The target is a WGR domain-containing protein from a Neisseriales bacterium, or possibly one domain of it: MIYMVNHQKQRFYWLSIQEDIFGQWCVVKVYGGLNNSHYREIWEACESRILASQRMFDIENVRRKRGYIYANTKTPEDYVLTPEIIN

The starting binder is an antibody Fv: VH: QVQLQQSGAEVKKPGESLKISCKGSGYTFTNYLIGWVRQMPGKGLEWMGIIDPGVSDIRYSPSFQGQVTISADKSISTAYMQWSSLKASDTAMYYCARDGGEILTEYIQEFNWNFDIWGQGTMVTVSS VL: DIQMTQSPSTLSASVGDRVTITCRASQSSGFRLAWYQQKPGKAPKLLIYQAGTRQSGVPSRFSGSESGTEFTLTISSLQPDDFATYYCQQFLNKQITFGQGTKLEIK

Structure prediction before any mutation:
Amino acid sequence: MIYMVNHQKQRFYWLSIQEDIFGQWCVVKVYGGLNNSHYREIWEACESRILASQRMFDIENVRRKRGYIYANTKTPEDYVLTPEIIN
Amino acid sequence: QVQLQQSGAEVKKPGESLKISCKGSGYTFTNYLIGWVRQMPGKGLEWMGIIDPGVSDIRYSPSFQGQVTISADKSISTAYMQWSSLKASDTAMYYCARDGGEILTEYIQEFNWNFDIWGQGTMVTVSS
Amino acid sequence: DIQMTQSPSTLSASVGDRVTITCRASQSSGFRLAWYQQKPGKAPKLLIYQAGTRQSGVPSRFSGSESGTEFTLTISSLQPDDFATYYCQQFLNKQITFGQGTKLEIK
Repeated sequence: MIYMVNHQKQRFYWLSIQEDIFGQWCVVKVYGGLNNSHYREIWEACESRILASQRMFDIENVRRKRGYIYANTKTPEDYVLTPEIIN
Repeated sequence: QVQLQQSGAEVKKPGESLKISCKGSGYTFTNYLIGWVRQMPGKGLEWMGIIDPGVSDIRYSPSFQGQVTISADKSISTAYMQWSSLKASDTAMYYCARDGGEILTEYIQEFNWNFDIWGQGTMVTVSS
Repeated sequence: DIQMTQSPSTLSASVGDRVTITCRASQSSGFRLAWYQQKPGKAPKLLIYQAGTRQSGVPSRFSGSESGTEFTLTISSLQPDDFATYYCQQFLNKQITFGQGTKLEIK
């Protein structure tokens, strides 16, 4: 589980590896703004847990190059925003 | 208008077979998963299984594995549930429901794992 | 296995009341929880997903929150149209599981 923030953009990026409902290993990506309820969760299926790990590290590296830094946190729930739909 | 239209009520005897249908309209059928939910008379909701109609990947709830068959025909935007031999305990309302998460590519789905559109239900009565 | 326990099973309330329905998971999914409303003879209707996100068209008096394995649905000012049965639903460990339901009745 990896949690990163970009303080300049005020955005977060959360990464984990989980099985979907069909039992496929996925990279789970949760990202959005730090100070609003607007976020997305995307499940990307991979052929194996090992390939999901490789994919997750690739995504992590791209975020690092774009100015994201690790947020020292205990769980995603410590940073969970109460989502509100912005109309 | 996005909707799921289910086949009509069924009155059957124990041992008979049955196939009920759920037709999606107003959206791209293969871009969303279809789940099935049972509600026994006076009882709560029970998840039975789910299908990706584009590739026919199916996941059954452990409680229903081997009890029913879920299938789809994507050419007519229709999902099915089928019993080979009905029991009196199969008497229930059966809903199909669309998972709200769009399948963006073969491998990528936006999360929901919950049901945003429901069919009207098919009442199945199995009695001697 | 995975259990979702709702409380109370039945709730009597008056129009205008604030009501809270609780769903307790045997294992936490984090925020992968939804709330549904079902009226007699009708299909369920999605109210809340991702623990606190309102579905389009759902009145703002409905809200959801979570703390650990405990999830709440709150109706801030009960309306006549809100008398129904409410279900929580979770995705966890490759399964979709519903709570047993809470019947909200008019006092």

Binder residues carry H: for the heavy chain or L: for the light, and target residues have no prefix. Numbering is sequential along each chain. All structures and effects on binding are computed estimates, not measurements.

The site mixes strands and loops. CDR-H3 runs alongside a target strand, with H:Y107, H:Q109 and H:F111 pairing backbone to backbone with A45, W43 and E41. The target's hydrophobic loop residues I21 and F22 rest against CDR-H2 and its neighbours, while CDR-L3 reaches I21 and W43. Salt bridges join H:E110 to R40, L:R32 to E41 and L:K94 to E19. Each variant is built on the parent sequence, meaning the best design so far.

We try H:Q109E/L:G52S, and predicted binding drops. In the parent sequence, H:Q109 pairs with the W43 backbone and L:G52, in CDR-L2, has no stable partner. The variant cannot be placed reliably on the target. An added carboxylate may be unwelcome beside a strand bearing E41 and E44, though either mutation could be responsible.

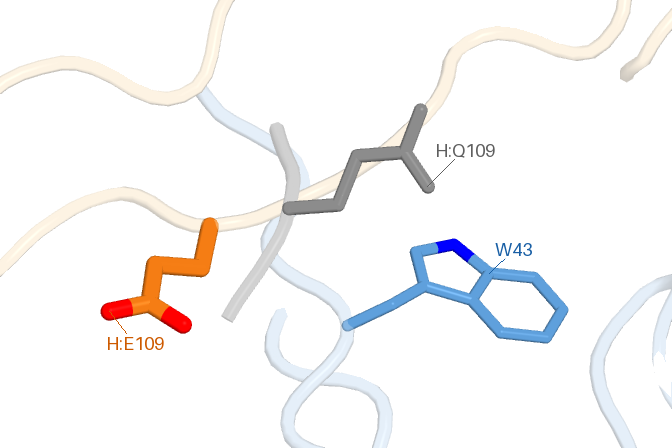
H:Q109E beside W43, with the variant laid onto the parent's pose, the old side chain gray, the new one orange and the target blue. These views use one predicted model apiece and draw its polar contacts as dashes; some don't hold up in repeat predictions, and the text doesn't count them.

With H:Y107F/L:G52D, the binder is expected to grip about as tightly as the parent sequence. H:F107 keeps the backbone bond to A45, which needs no tyrosine hydroxyl, and L:D52 finds no lasting contact. Ties, like losses, are not carried forward.

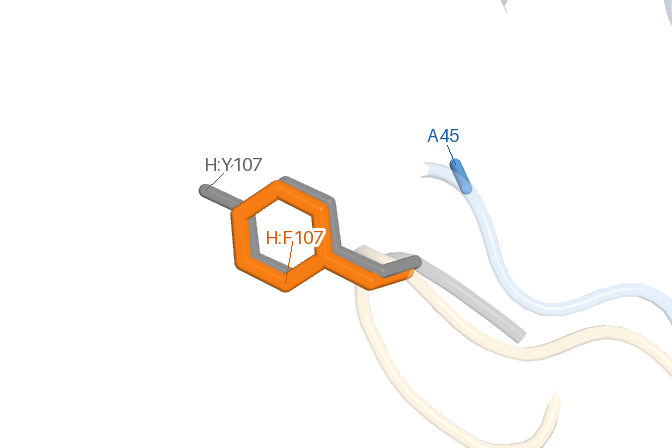
H:Y107F next to target A45.

H:Y107K/L:R32H likely makes a better binder, by prediction, and becomes the parent sequence. H:K107 preserves the pairing with A45. In CDR-L1, histidine replaces arginine's salt bridge to E41 with a hydrogen bond and close packing, and still lies against W43. A compact polar ring may fit better here, or the lysine may complement the acidic strand; this variant cannot separate the two.

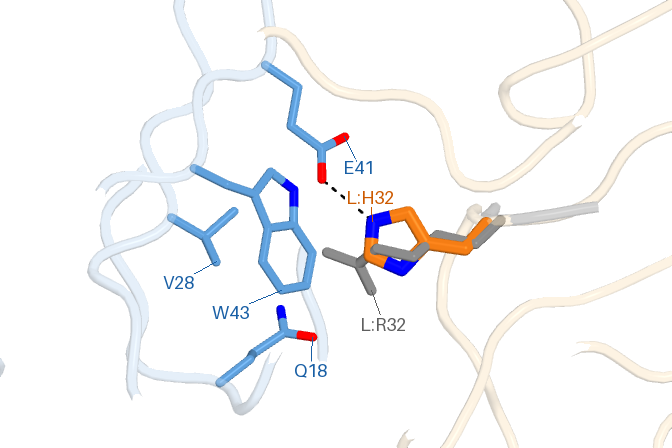
L:R32H among target Q18, V28, E41 and W43.

On trying H:I58A/L:F91M, we see modelled binding fall. H:I58, in CDR-H2, only grazes F22, and alanine loses that touch. Methionine in CDR-L3 still meets I21 and W43, and H:R59 even gains a hydrogen bond to the F22 backbone. The contacts do not explain the loss, although a flexible chain may fill the space less well than a ring.

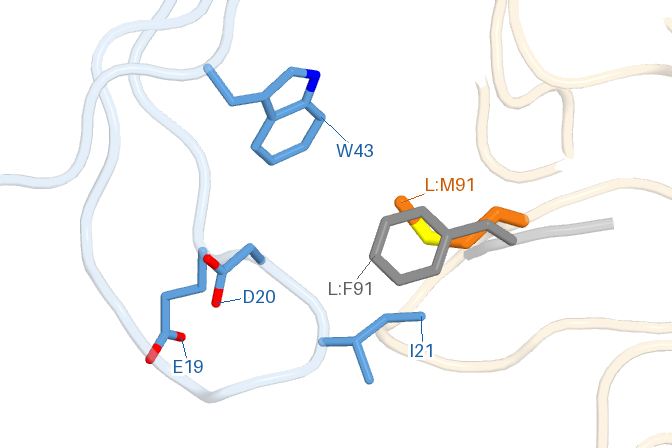
L:F91M with target E19, D20, I21 and W43.

Once L:S29N/L:K94Q is made, the predicted grip is about the same. The pose, however, is different. L:K94 bridges to E19 and lies against I21, whereas the neutral glutamine rests on Q54, and the faint contact at L:29 moves from Y79 to N61. Similar outcomes can thus conceal different arrangements.

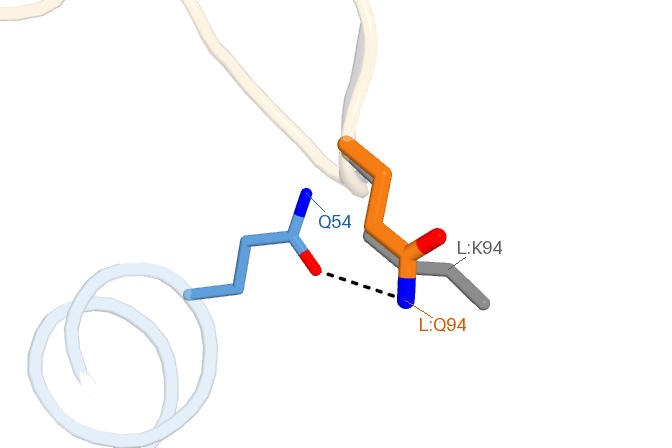
L:K94Q near target Q54, with the old binder laid onto the new pose.

H:I51P/H:F111I is predicted to give a far poorer binder. Beforehand, H:I51 in CDR-H2 just brushes F22, while H:F111 pairs with the E41 backbone and covers E41 and W43. Afterwards, no dependable pose emerges. Proline removes a backbone NH and could distort the local fold, and isoleucine removes an aromatic face, so both are suspects.

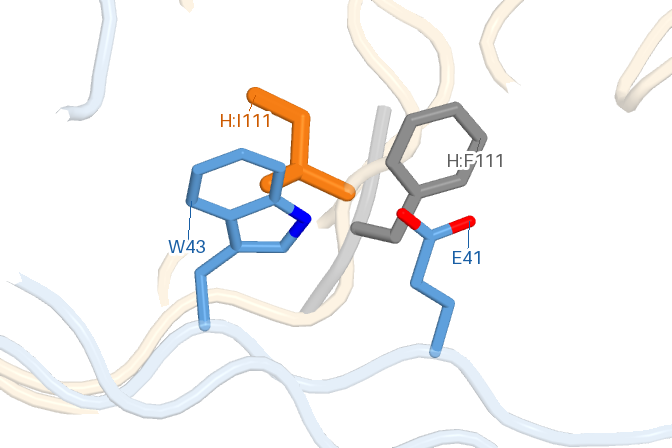
H:F111I shown with target E41 and W43.

We try H:Q109V/L:F31M, and computed binding holds steady. Valine, a good strand former, maintains the backbone bond to W43, so the glutamine amide appears dispensable. In CDR-L1, methionine keeps the ring's contacts with V30 and Y39 but gives up E41.

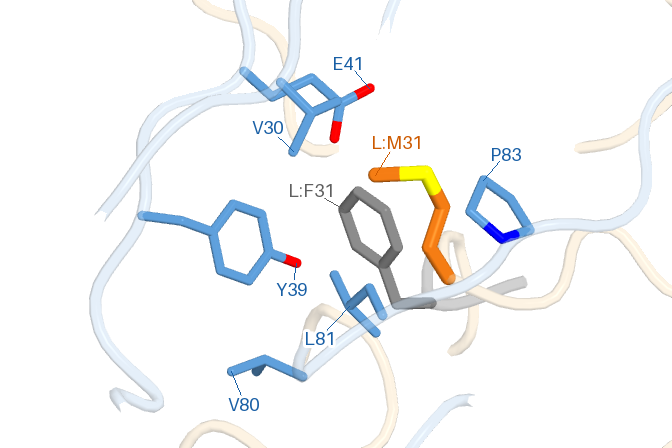
L:F31M among target V30, Y39, E41, V80, L81 and P83.

With H:D99E alone, the binder is expected to hold on much as the parent sequence does. Neither acid, at the base of CDR-H3, engages the target consistently. The backbone bond from H:F111 to E41 disappears without evident cost.

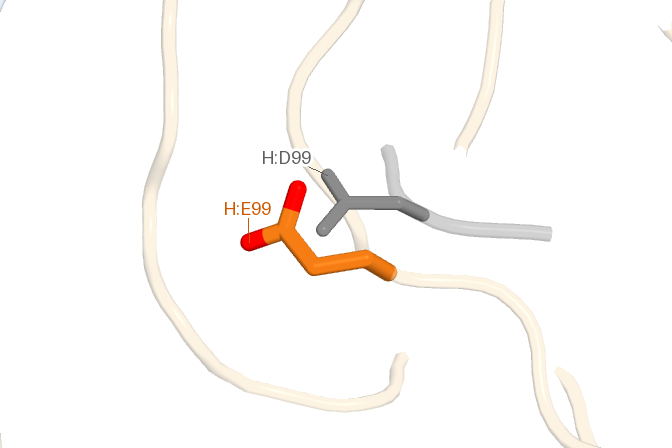
H:D99E, with no target residue close enough to draw.

H:I108F/H:E110Q is likely on par with the parent sequence in predicted binding. The larger H:F108 adds I42 to its contact with E44, while H:Q110 stays on I42 but forfeits the salt bridge to R40. Nearby, H:K107 gains a salt bridge to E44, and H:F111 loses its backbone bond to E41. Gains and losses may simply cancel.

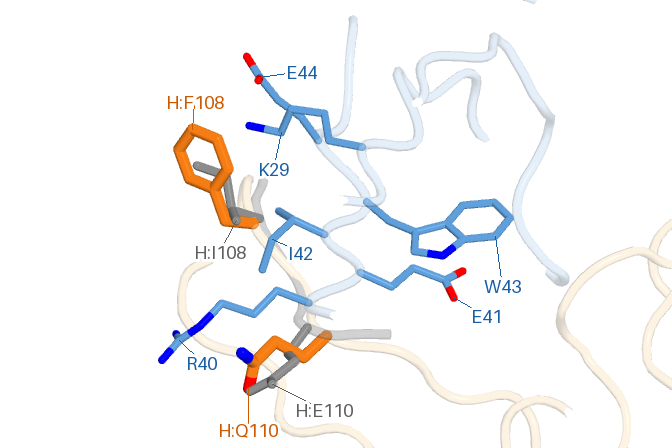
H:I108F/H:E110Q alongside target K29 and R40 through E44.

Trying H:F111I by itself leaves modelled binding level. Isoleucine loses the ring's packing and the pairing with E41, but makes a backbone hydrogen bond to W43; meanwhile L:F31 trades Y39 for W14. Since this mutation is tolerated in the same parent sequence, the large loss with H:I51P/H:F111I probably comes from the proline, alone or in combination.

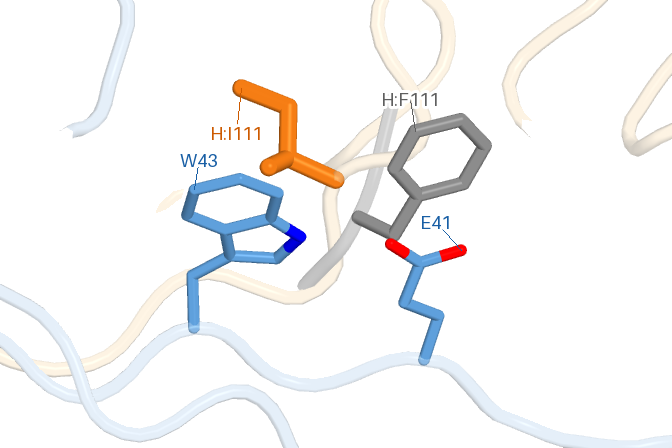
The single mutation H:F111I beside target E41 and W43.

Once H:D57E is made in CDR-H2, the expected grip is about unchanged. The longer acid still leans on F22. H:D52 loses its own contact with F22, and L:Q50 gains a hydrogen bond to Y39. Extra reach with the same charge seems to offer little.

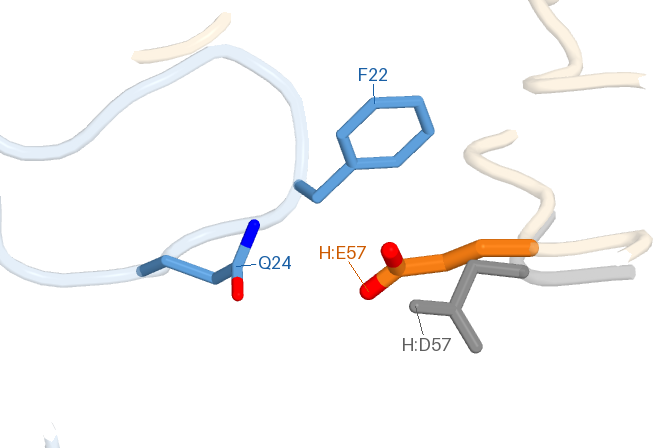
H:D57E near target F22 and Q24.

H:D57K gives a binder predicted to be better, and it is carried forward. Lysine keeps the F22 contact and adds a hydrogen bond to Q24. Elsewhere, L:Q50 bonds to E41, while H:D52 leaves F22 and L:F31 leaves Y39. Because glutamate brings no gain here, the benefit plausibly comes from the positive, hydrogen-donating tip, which suits an acidic surface.

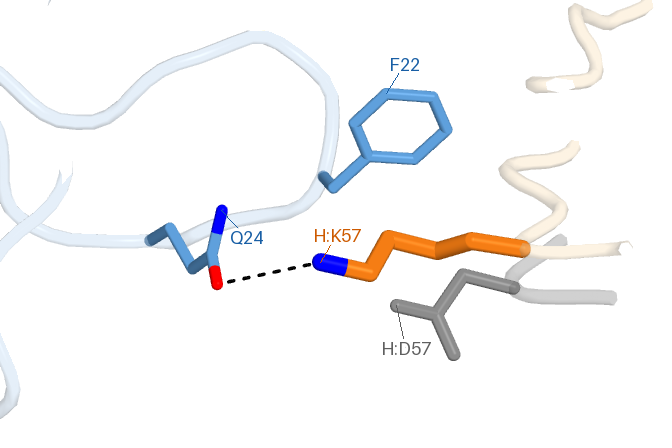
H:D57K near target F22 and Q24.

We try H:Q109R/L:I96W, and computed binding rises, so both join the parent sequence. H:R109 retains the backbone bond to W43, while the bulky tryptophan in CDR-L3 only skims I21, where isoleucine packs properly. The pose shifts: H:W47 leaves I21, and H:I50 leaves I21 and F22. In exchange, H:W113 hydrogen-bonds to E41, H:D52 regains F22 and L:F31 regains Y39. The gain may reflect this reseating or the added positive charge, and neither mutation can claim it alone.

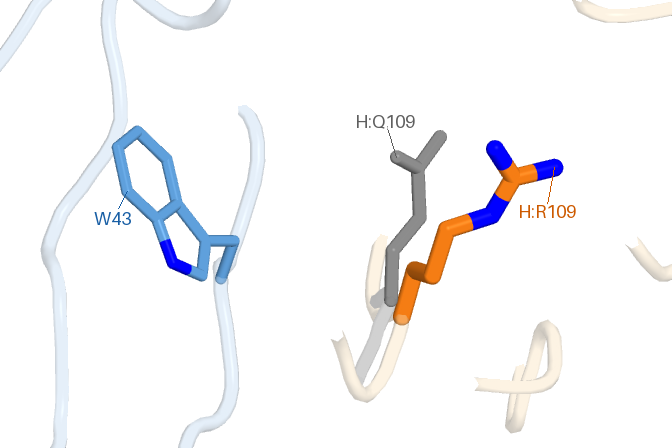
H:Q109R beside target W43.

With H:I58L/L:F91L, the binder is expected to grip more loosely. Position H:58 stays at the fringe of F22, but L:L91 loses the ring's hold on I21 and scarcely reaches T82. Both replacements of L:F91 accompany a loss, suggesting that its shape matters, although each comes with a mutation at H:58.

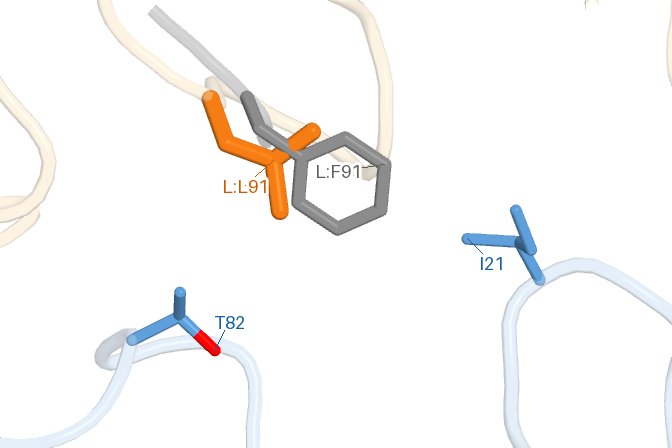
L:F91L with target I21 and T82.

L:H32V likely makes a poorer binder, as modelled. Valine cannot reproduce histidine's side-chain hydrogen bond to E41 and settles against T82 instead. L:F31 also loses Y39 and L:Y49 loses H38, though H:W113 gains packing with E41. Arginine and histidine both engage that carboxylate, so this position appears to need a polar partner for it.

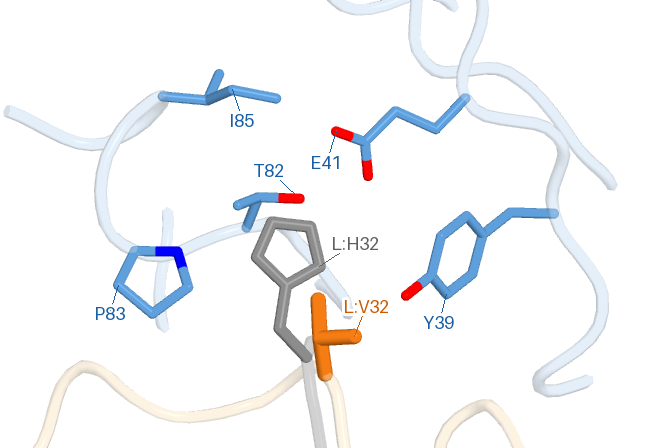
L:H32V among target Y39, E41, T82, P83 and I85.

We try H:I108N/L:S28R, and predicted binding stays where it is. Asparagine keeps the E44 contact, adds I42 and hydrogen-bonds to K29. In CDR-L1, arginine reaches E77 where serine has no regular partner, and H:L104 now meets I42. The added contacts bring no net gain, perhaps because polar groups must shed water to make them.

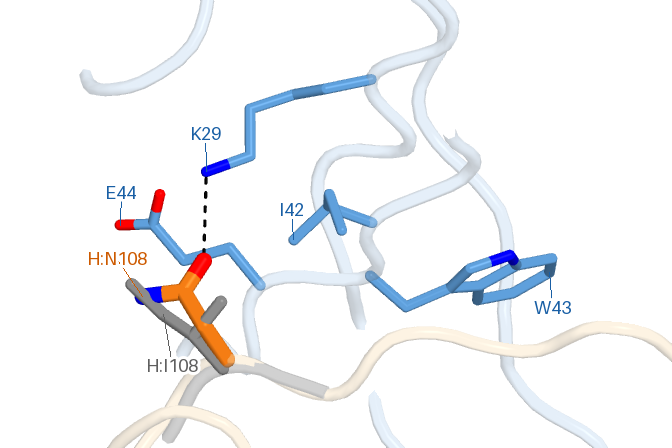
H:I108N with target K29, I42, W43 and E44.

Once H:D99E/H:F111M is made, the binder is predicted to grip more tightly, and both mutations are kept. H:E99 still has no steady partner on the target, and H:M111 preserves both the E41 backbone bond and the packing against W43. Around them, H:R109 gains a salt bridge to D20, and H:W113 takes over packing against E41 from L:H32. A flexible methionine may let the loop settle. H:D99E alone is neutral, but in an earlier parent sequence, so a joint effect remains possible.

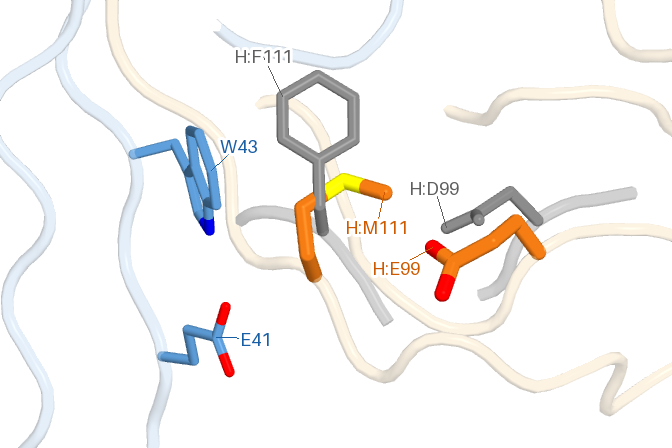
H:D99E/H:F111M with target E41 and W43.

This variant is the best overall, with a confidently modelled interface and predicted binding far better than at the start. It carries H:D57K/H:D99E/H:Y107K/H:Q109R/H:F111M and L:R32H/L:I96W.

Its sequence is: VH: QVQLQQSGAEVKKPGESLKISCKGSGYTFTNYLIGWVRQMPGKGLEWMGIIDPGVSKIRYSPSFQGQVTISADKSISTAYMQWSSLKASDTAMYYCAREGGEILTEKIREMNWNFDIWGQGTMVTVSS VL: DIQMTQSPSTLSASVGDRVTITCRASQSSGFHLAWYQQKPGKAPKLLIYQAGTRQSGVPSRFSGSESGTEFTLTISSLQPDDFATYYCQQFLNKQWTFGQGTKLEIK

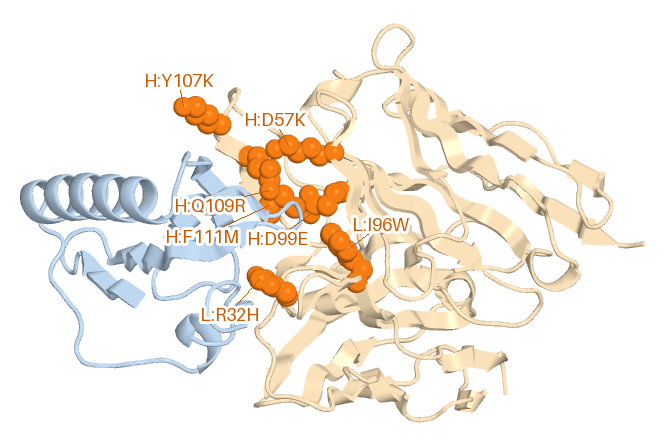
The whole final complex, with the target pale blue, the binder pale orange and side chains that differ from the start as orange spheres.

Against this target, the predictions favor a CDR-H3 that pairs with the backbone of A45, W43 and E41 through H:107, H:109 and H:111. Their side chains can vary, but the best combination has lysine, arginine and methionine, respectively, with the arginine reaching D20 and the methionine covering W43. H:W113 spans I21, E41 and W43, and H:E110 supplies an acid for R40.

The predictions also favor nonpolar cover for I21 and F22, from aromatic rings at L:91 and L:96 and from H:L33, H:K57 and H:R59. Lysine at H:57 is the one gain isolated by a single mutation, although its bond to Q24 does not persist in the final complex. E41 is best served by a hydrogen-bonding side chain such as histidine at L:32.

Avoid valine at L:32 and, on the weaker evidence of paired mutations, proline at H:51, an acid at H:109, and replacing L:F91 together with H:I58. Extra contacts around H:108 are not enough by themselves to raise predicted binding.